Biochemist: The target is the A-factor receptor protein from Microbacterium.

Target sequence: MAAESNVRAEGRGRSVVQSRAIEKREQLLLGAAAVFDEVGYSAASLSLIEQRSGVSRGAMYFQFTTKREIADAVIDEQHRASSRLTEAAAATGAGPIEQLVMMSHGLARQILDDPLVRGGIRLTMELAFDDSPVHPYLGWITVMADLLRQGQSEGVIDAEVDADAAARVLVASYTGTQVVSHVLEARKDLPRRVDDLLRIFLTGIMTPRGRDERERILGARA

Starting binder: GKEEVYDFFEYYFENYAGKVFDRYRKEGPKLSESQKELYEKVKKLLKKFRKFLFKVENGEIDENFDEEFEELVDEANELIEEIKEQ

Co-folded model of the target and the binder:
């Protein structure tokens, strides 16, 4: 979060003023995310973001001081979208591997439908070697490894599988899948490619009991 | 006009003040006393900039507008020199 998070309380909190500021922030971040997705961080300018979002540079400076702060906010919104996938999957009460499948398909829908998610992904890849405070790959690997360990304790995932290594493979494979889908098919085939990925991945690590449940698990949706 | 105000805000924050905010965010407790003082000065000026910017966005131009902008620019230029010295 930006260094001024507590300063927002000093805005003297009239409900209408807060609502308009929230709407402007959302509008700005959607436009910024679209620009970042289309041209990347380096080529993006505040002028392009103004043009795309309809939010004036003056209004931008009420919320942010630099292009980097705007980019960080887009990444933060993408992280919140990822948290919502985790929460939605858990709320179903489904088993851990069903949750993994739900989250994988949920992410595909976000990539197809949400400019904030696409912009955040582009920024994460472009800024990964910068001093960014955010490590989205590590977050996904952690969540997936935990779900895989739970699948091992339930007898669905082979106990001999290194859950941390498998989670790394899954996250890397998903990343490559969405990149190749973007380049070759404009992501039109992304849901099918995610199905392919999950079938290959899970078949390779499931116990015989897990494979008996495979089609039901692969069909899990939140 | 508005463009001159926006251009200066962009120049100041993109090249100087933004770095102070980035450093504070990354190193907070590890900052020296003079670095913390610089951060507070930059934060205080940001509040002044935003108050002035509110006038610009609402078309509130009065007889003191140009003088107020020049004072903000002067204060920013002084902070730029301090930022360069850290």
């Amino acid at each position: 979060m930006a260094a001024e998070s507590n300063v927002r309380a000093e805005g003297r909190g009239r409900s209408v003023v807060q609502s308009r500021a929230i709407e402007k922030r959302e509008q700005l971040l959607l436009g910024a995310a679209a620009v970042f997705d289309e041209v990347g961080y380096s080529a993006a300018s505040l002028s392009l973001i103004e043009q795309r979002s309809g939010v004036s540079r003056g209004a931008m400076y009420f919320q942010f001081t630099t292009k980097r702060e705007i980019a960080d906010a887009v990444i933060d919104e993408q992280h919140r979208a990822s948290s919502r996938l985790t929460e939605a999957a858990a709320a179903t009460g489904a088993g851990p591997i069903e949750q993994l499948v739900m989250m994988s398909h949920g992410l595909a829908r976000q990539i197809l439908d949400d400019p904030l998610v696409r912009g955040g992904i582009r920024l994460t890849m472009e800024l990964a070697f910068d001093d960014s405070p955010v490590h989205p790959y590590l977050g996904w690997i952690t969540v997936m490894a935990d779900l895989l360990r739970q699948g091992q304790s339930e007898g669905v995932i082979d106990a001999e599988v290194d859950a941390d290594a498998a989670a790394r493979v899954l996250v890397a494979s998903y990343t490559g899948t969405q990149v190749v889908s973007h380049v070759l098919e404009a992501r039109k085939d992304l849901p099918r490619r995610v199905d392919d990925l999950l079938r290959i991945f899970l078949t390779g690590i499931m116990t015989p009991r897990g494979r008996d449940e495979r089609e039901r698990i692969l069909g899990a949706r939140a | 006009g508005k463009e001159e105000v926006y251009d200066f805000f962009e120049y100041y924050f993109e090249n100087y003040a933004g770095k102070v905010f980035d450093r504070y965010r990354k190193e907070g407790p590890k900052l020296s006393e003079s670095q913390k003082e610089l951060y507070e000065k930059v934060k205080k000026l940001l509040k002044k900039f935003r108050k002035f910017l509110f006038k610009v966005e609402n078309g509130e131009i009065d007889e003191n507008f140009d003088e107020e902008f020049e004072e903000l620019v002067d204060e920013a230029n002084e902070l730029i020199e301090e930022i360069k010295e850290q």

Structural biologist: Every structure and outcome here is a computed prediction, with no experimental measurement behind it.

Biochemist: What does p.Leu46Lys/p.Phe49Met do to the binder?

Structural biologist: In binder helix 2, Leu46 rests against target Thr65, while Phe49 has no consistent target contact. The mutant is predicted to diminish binding. No reliable pose emerges, so the cause is unclear.

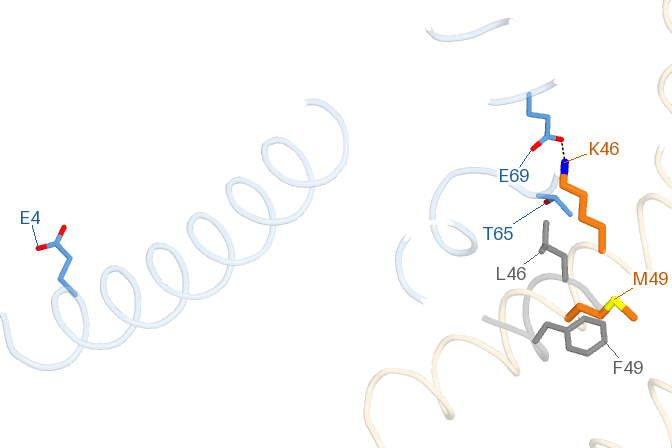
Binder changes p.Leu46Lys/p.Phe49Met, with old side chains gray, new ones orange, and target Glu4, Thr65 and Glu69 blue. Here and below, any dashes link polar atoms that lie close in one sampled model; the description keeps to bonds found in a majority of the models.

Biochemist: And p.Phe13Tyr/p.Gly18His?

Structural biologist: In binder helix 1, Phe13 lies against target Thr65 and Gly18 grazes target Thr66. This pair is predicted to diminish binding greatly. Its placement is uncertain, but added bulk might crowd those threonines.

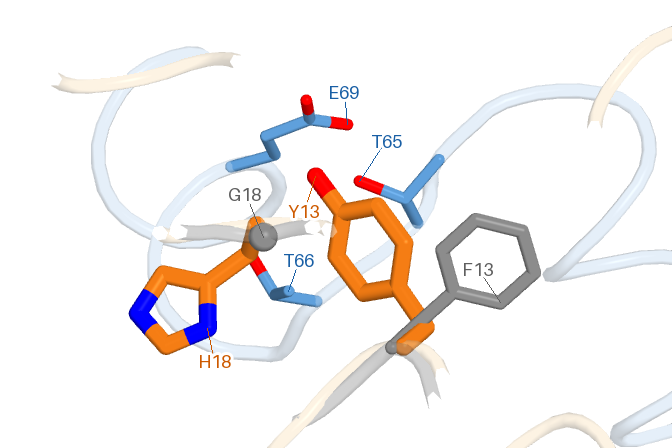
Changes p.Phe13Tyr/p.Gly18His overlaid on the earlier pose, with target Thr65, Thr66 and Glu69.

Biochemist: What about p.Phe13Pro/p.Leu53Trp?

Structural biologist: Phe13 meets target Thr65; Leu53, in helix 2, covers target Gly58, Tyr61 and Phe62. The prediction is sharply diminished binding, without a dependable pose. Proline may disrupt helix 1, and tryptophan may be too large.

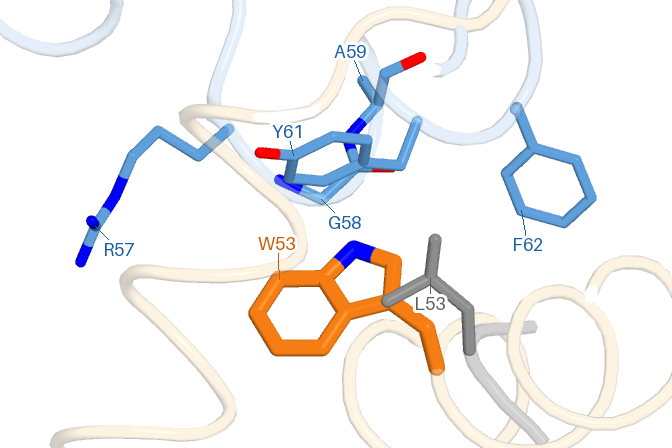
Change p.Leu53Trp overlaid on the earlier pose, with target Gly58, Tyr61 and Phe62.

Biochemist: How does p.Gly18Gln/p.Lys26Ala fare?

Structural biologist: Gly18 brushes target Thr66, and Lys26, further along helix 1, forms a salt bridge with target Asp131. Binding is predicted to diminish steeply. The geometry is unresolved, though crowding at 18 or losing that bridge could contribute.

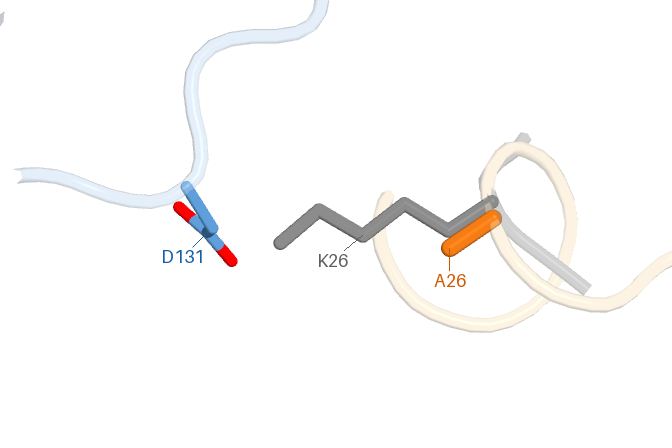
Change p.Lys26Ala overlaid on the earlier pose, with target Asp131.

Biochemist: And p.Phe9Val/p.Leu53Gln?

Structural biologist: Phe9, in helix 1, and Leu53 both touch target Tyr61. These changes are predicted to diminish binding severely. There is no trustworthy pose, but a smaller residue and a polar one plausibly cover that ring less well.

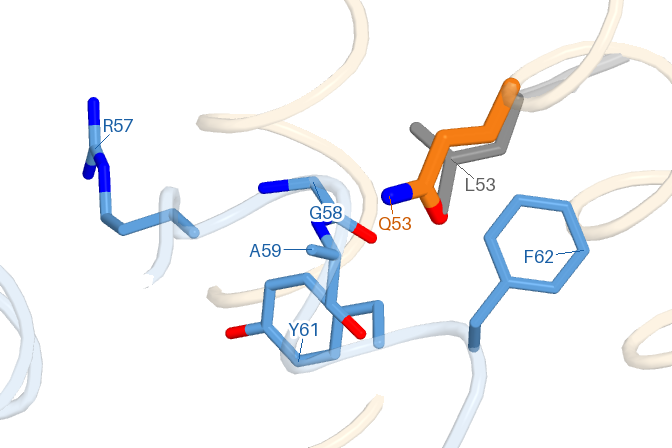
Change p.Leu53Gln overlaid on the earlier pose, with target Gly58, Tyr61 and Phe62.

Biochemist: What happens with p.Glu3Gln/p.Arg25Met?

Structural biologist: From helix 1, Glu3 and Arg25 form salt bridges with target Arg57 and Asp72, respectively. Neutralizing both is predicted to diminish binding greatly. Lost charge pairing may be why, although the mutant cannot be placed reliably.

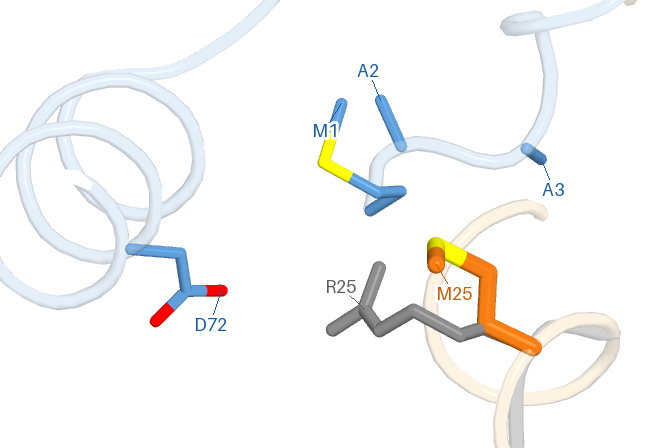
Change p.Arg25Met overlaid on the earlier pose, with target Met1, Ala2, Ala3 and Asp72.

Biochemist: What about p.Leu46Lys/p.Arg50Val?

Structural biologist: The working design is still the starting binder, where Leu46 touches target Thr65, and Arg50 leans on target Phe62 and hydrogen-bonds to the target backbone at Tyr61 and Phe62. The mutant is predicted to boost binding greatly and becomes the working design.

Lys46 hydrogen-bonds to target Thr65 and the Tyr61 backbone, while Val50 nestles against target Tyr61 and Phe62. The binder shifts: its Phe54 gains target Gly58 and Ala59, its Arg25 pairs with target Glu69, and its Glu3 and Asp7 lose their bridges to target Arg57. Compact, nonpolar valine may suit the aromatic patch and let lysine reach its partners. Neither change is isolated, but lysine's earlier showing alongside Met49 suggests context matters.

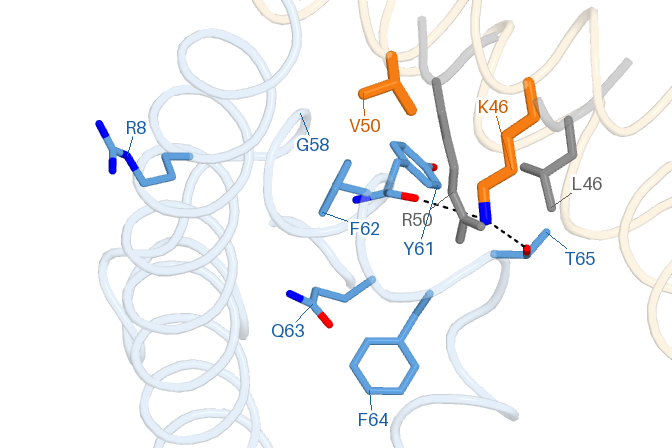
Changes p.Leu46Lys/p.Arg50Val, with target Tyr61, Phe62, Phe64 and Thr65.

Biochemist: And p.Arg23Lys/p.Glu57Asp?

Structural biologist: Arg23, in helix 1, has no regular target partner. Glu57, in helix 2, hydrogen-bonds to target Ser56 and the backbone of Arg57 and Gly58. Predicted binding is essentially unchanged, so the working design stays. Asp57 keeps the bonds to Ser56 and Gly58, suggesting a shorter carboxylate suffices.

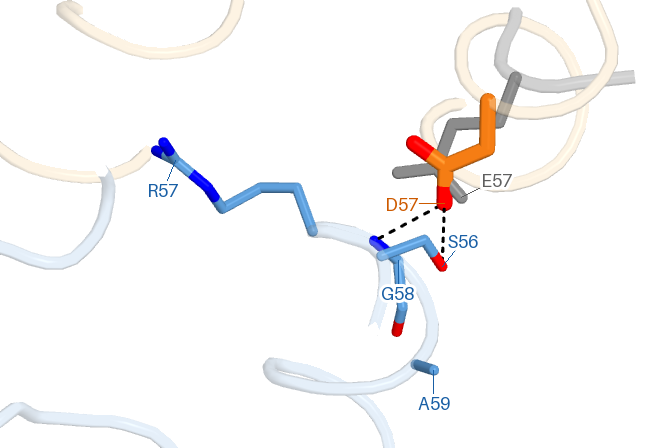
Change p.Glu57Asp, with target Ser56, Arg57 and Gly58.

Biochemist: How about p.Glu10Arg/p.Glu57Leu?

Structural biologist: Glu10, in helix 1, contacts target Leu46, and Glu57 engages target Ser56 through Gly58. This mutant is predicted to diminish binding drastically and has no reliable pose. Leucine's side chain cannot accept hydrogen bonds, and binder Arg10 might repel target Arg57.

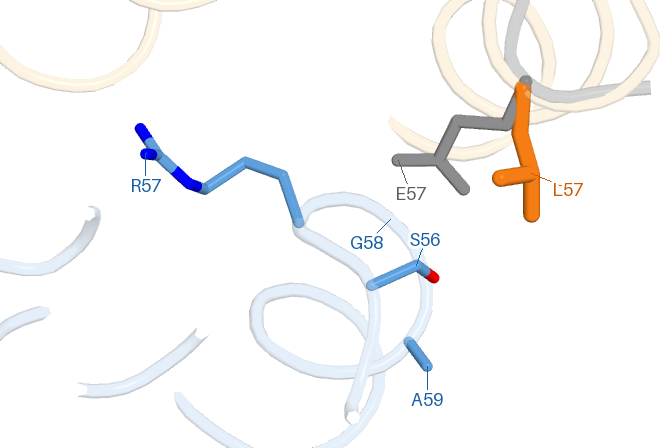
Change p.Glu57Leu overlaid on the earlier pose, with target Ser56, Arg57 and Gly58.

Biochemist: And p.Asp22Glu/p.Glu57Asp?

Structural biologist: Asp22, in helix 1, lacks a stable target contact; Glu57 has those same hydrogen bonds. Predicted binding holds about level, and neither change is kept. Asp57 again bonds to target Ser56 and Gly58, apparently tolerating the nearby negative charge of target Glu50.

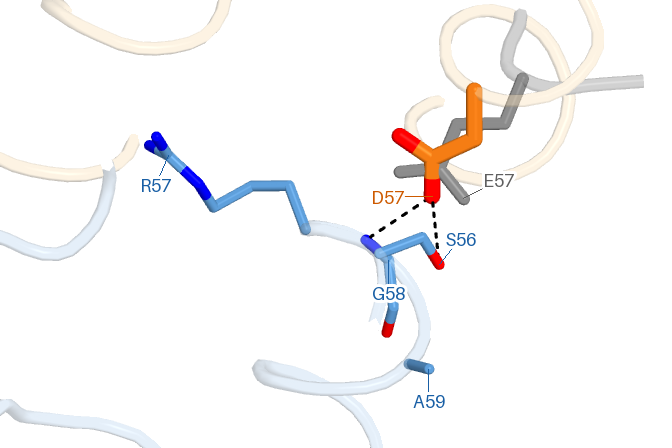
Change p.Glu57Asp, with target Ser56 through Ala59.

Biochemist: What does p.Phe9Tyr/p.Glu14Gln do?

Structural biologist: Phe9 now only skims target Tyr61. Glu14, also in helix 1, touches target Thr66 and hydrogen-bonds to the Lys67 backbone. Together the changes are predicted to diminish binding greatly. Tyr9 contacts target Tyr61 and bonds to the Thr65 backbone, but Gln14 scarcely reaches its partners. Losing glutamate's hydrogen bond may outweigh those gains, though binder Phe13 also loses target Tyr61.

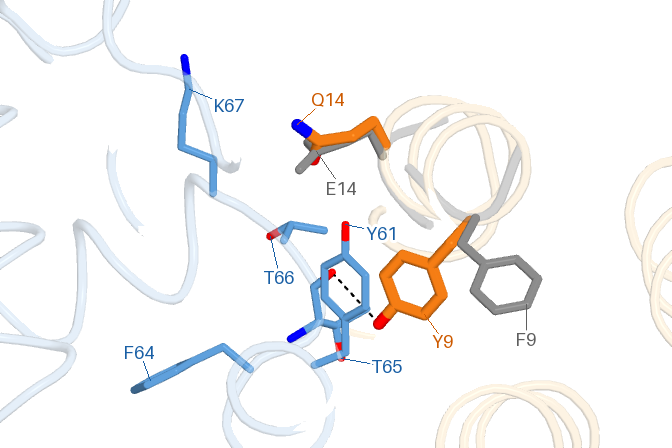
Changes p.Phe9Tyr/p.Glu14Gln, with target Tyr61, Thr65, Thr66 and Lys67.

Biochemist: And p.Phe21Lys/p.Phe49Met?

Structural biologist: Phe21, in helix 1, sits against target Thr65; Phe49 has no lasting target contact. This pair is predicted to boost binding, and both changes enter the working design. Lys21 hydrogen-bonds to Thr65 and replaces binder Arg25 in the salt bridge to target Glu69, while binder Glu10 regains a bridge to target Arg57. These polar contacts may help, but Met49, still without a target partner, could act indirectly.

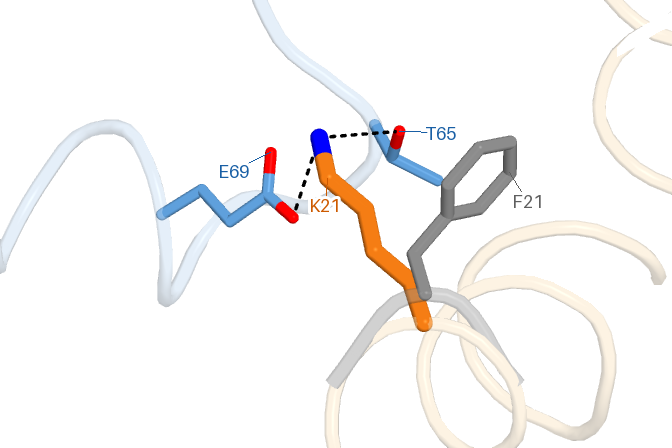
Change p.Phe21Lys, with target Thr65 and Glu69.

Biochemist: What about p.Tyr6His/p.Lys46Glu?

Structural biologist: Tyr6, in helix 1, lies against target Arg57. Lys46 bonds to target Thr65 and the backbone of Tyr61 and Phe64. Binding is predicted to diminish sharply. His6 retains its contact, but Glu46 merely touches Thr65. A likely reason is that glutamate cannot donate hydrogen bonds to backbone carbonyls, although histidine may contribute.

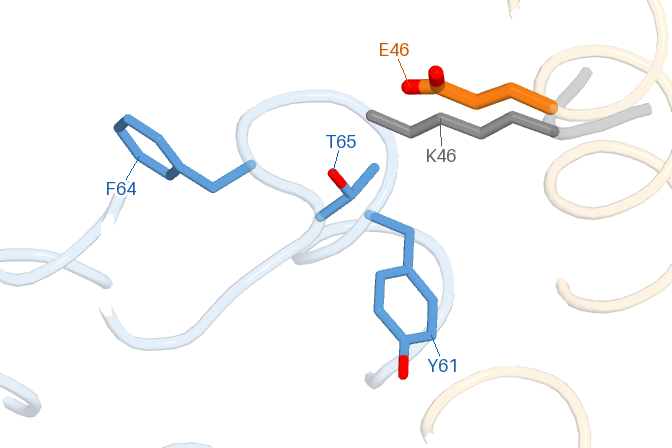
Change p.Lys46Glu, with target Tyr61, Phe64 and Thr65.

Biochemist: And p.Lys21Phe/p.Glu85Lys?

Structural biologist: Lys21 engages target Thr65 and Glu69; Glu85, in helix 3, has no persistent target contact. Predicted binding is much the same, so the working design stands. Phe21 rests on Thr65 again, and binder Arg25 resumes its bridge to Glu69, perhaps compensating. That cautions against crediting Lys21 alone for the earlier gain.

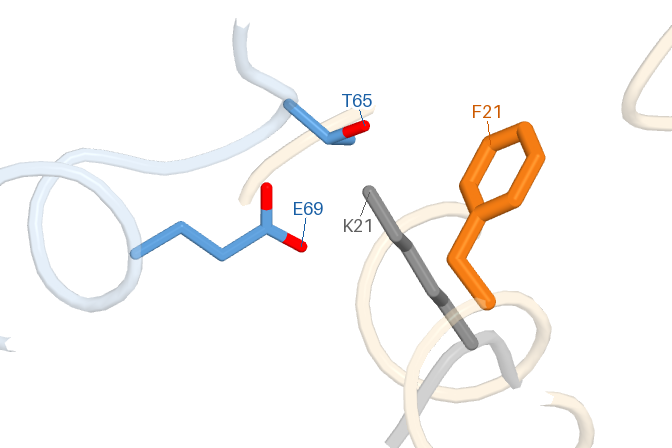
Change p.Lys21Phe, with target Thr65 and Glu69.

Biochemist: How does p.Glu14Val/p.Glu57Tyr fare?

Structural biologist: Both glutamates hydrogen-bond to the target backbone, Glu14 at Lys67 and Glu57 at Arg57 and Gly58. Replacing them is predicted to diminish binding severely. No dependable pose remains, plausibly because each helix loses a carboxylate anchor.

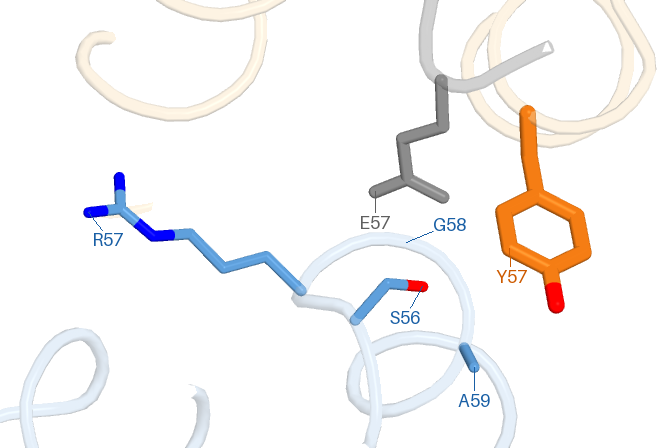
Change p.Glu57Tyr overlaid on the earlier pose, with target Ser56, Arg57 and Gly58.

Biochemist: And p.Arg25Thr/p.Leu53Phe?

Structural biologist: Arg25 currently lacks a steady target partner, while Leu53 fits against target Arg57, Gly58 and Tyr61. The mutant is predicted to diminish binding and is set aside. Phe53 touches the same residues, so the contacts do not explain the result.

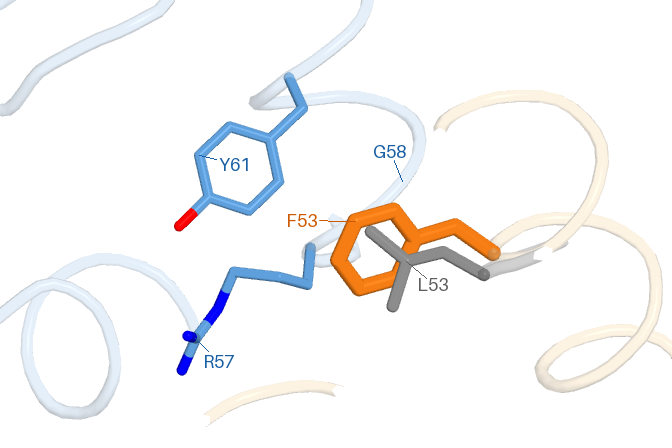
Change p.Leu53Phe, with target Arg57, Gly58 and Tyr61.

Biochemist: Which design comes out best overall?

Structural biologist: The one carrying p.Phe21Lys/p.Leu46Lys/p.Phe49Met/p.Arg50Val. Together these are predicted to boost binding greatly over the start, with a confidently modelled interface.

Final binder: GKEEVYDFFEYYFENYAGKVKDRYRKEGPKLSESQKELYEKVKKLKKKMVKFLFKVENGEIDENFDEEFEELVDEANELIEEIKEQ

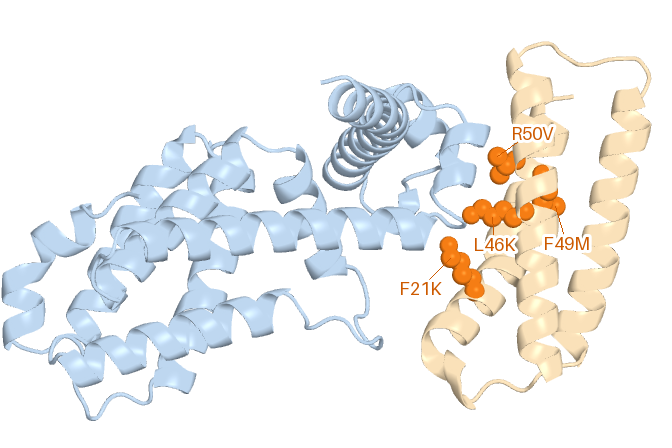
The whole final complex, with the target pale blue, the binder pale orange and side chains differing from the start as orange spheres.

Biochemist: So what does this target want from a binder?

Structural biologist: The predictions favor nonpolar cover over target Gly58, Ala59, Tyr61 and Phe62, supplied by binder Phe13, a compact Val50, Leu53 and Phe54. Around that patch they favor side chains that hydrogen-bond to the target backbone: a lysine donor at binder position 46, glutamate at 14, and glutamate or aspartate at 57. Binder Tyr6 and Glu10 meet target Arg57, while binder position 21 accommodates lysine or phenylalanine.

They disfavor removing the binder's acids at 14 or 57, reversing charge at 10 or 46, enlarging Gly18, putting proline or tyrosine at 13, or making 53 aromatic or polar. Because the changes come in pairs, each single-position preference remains an inference.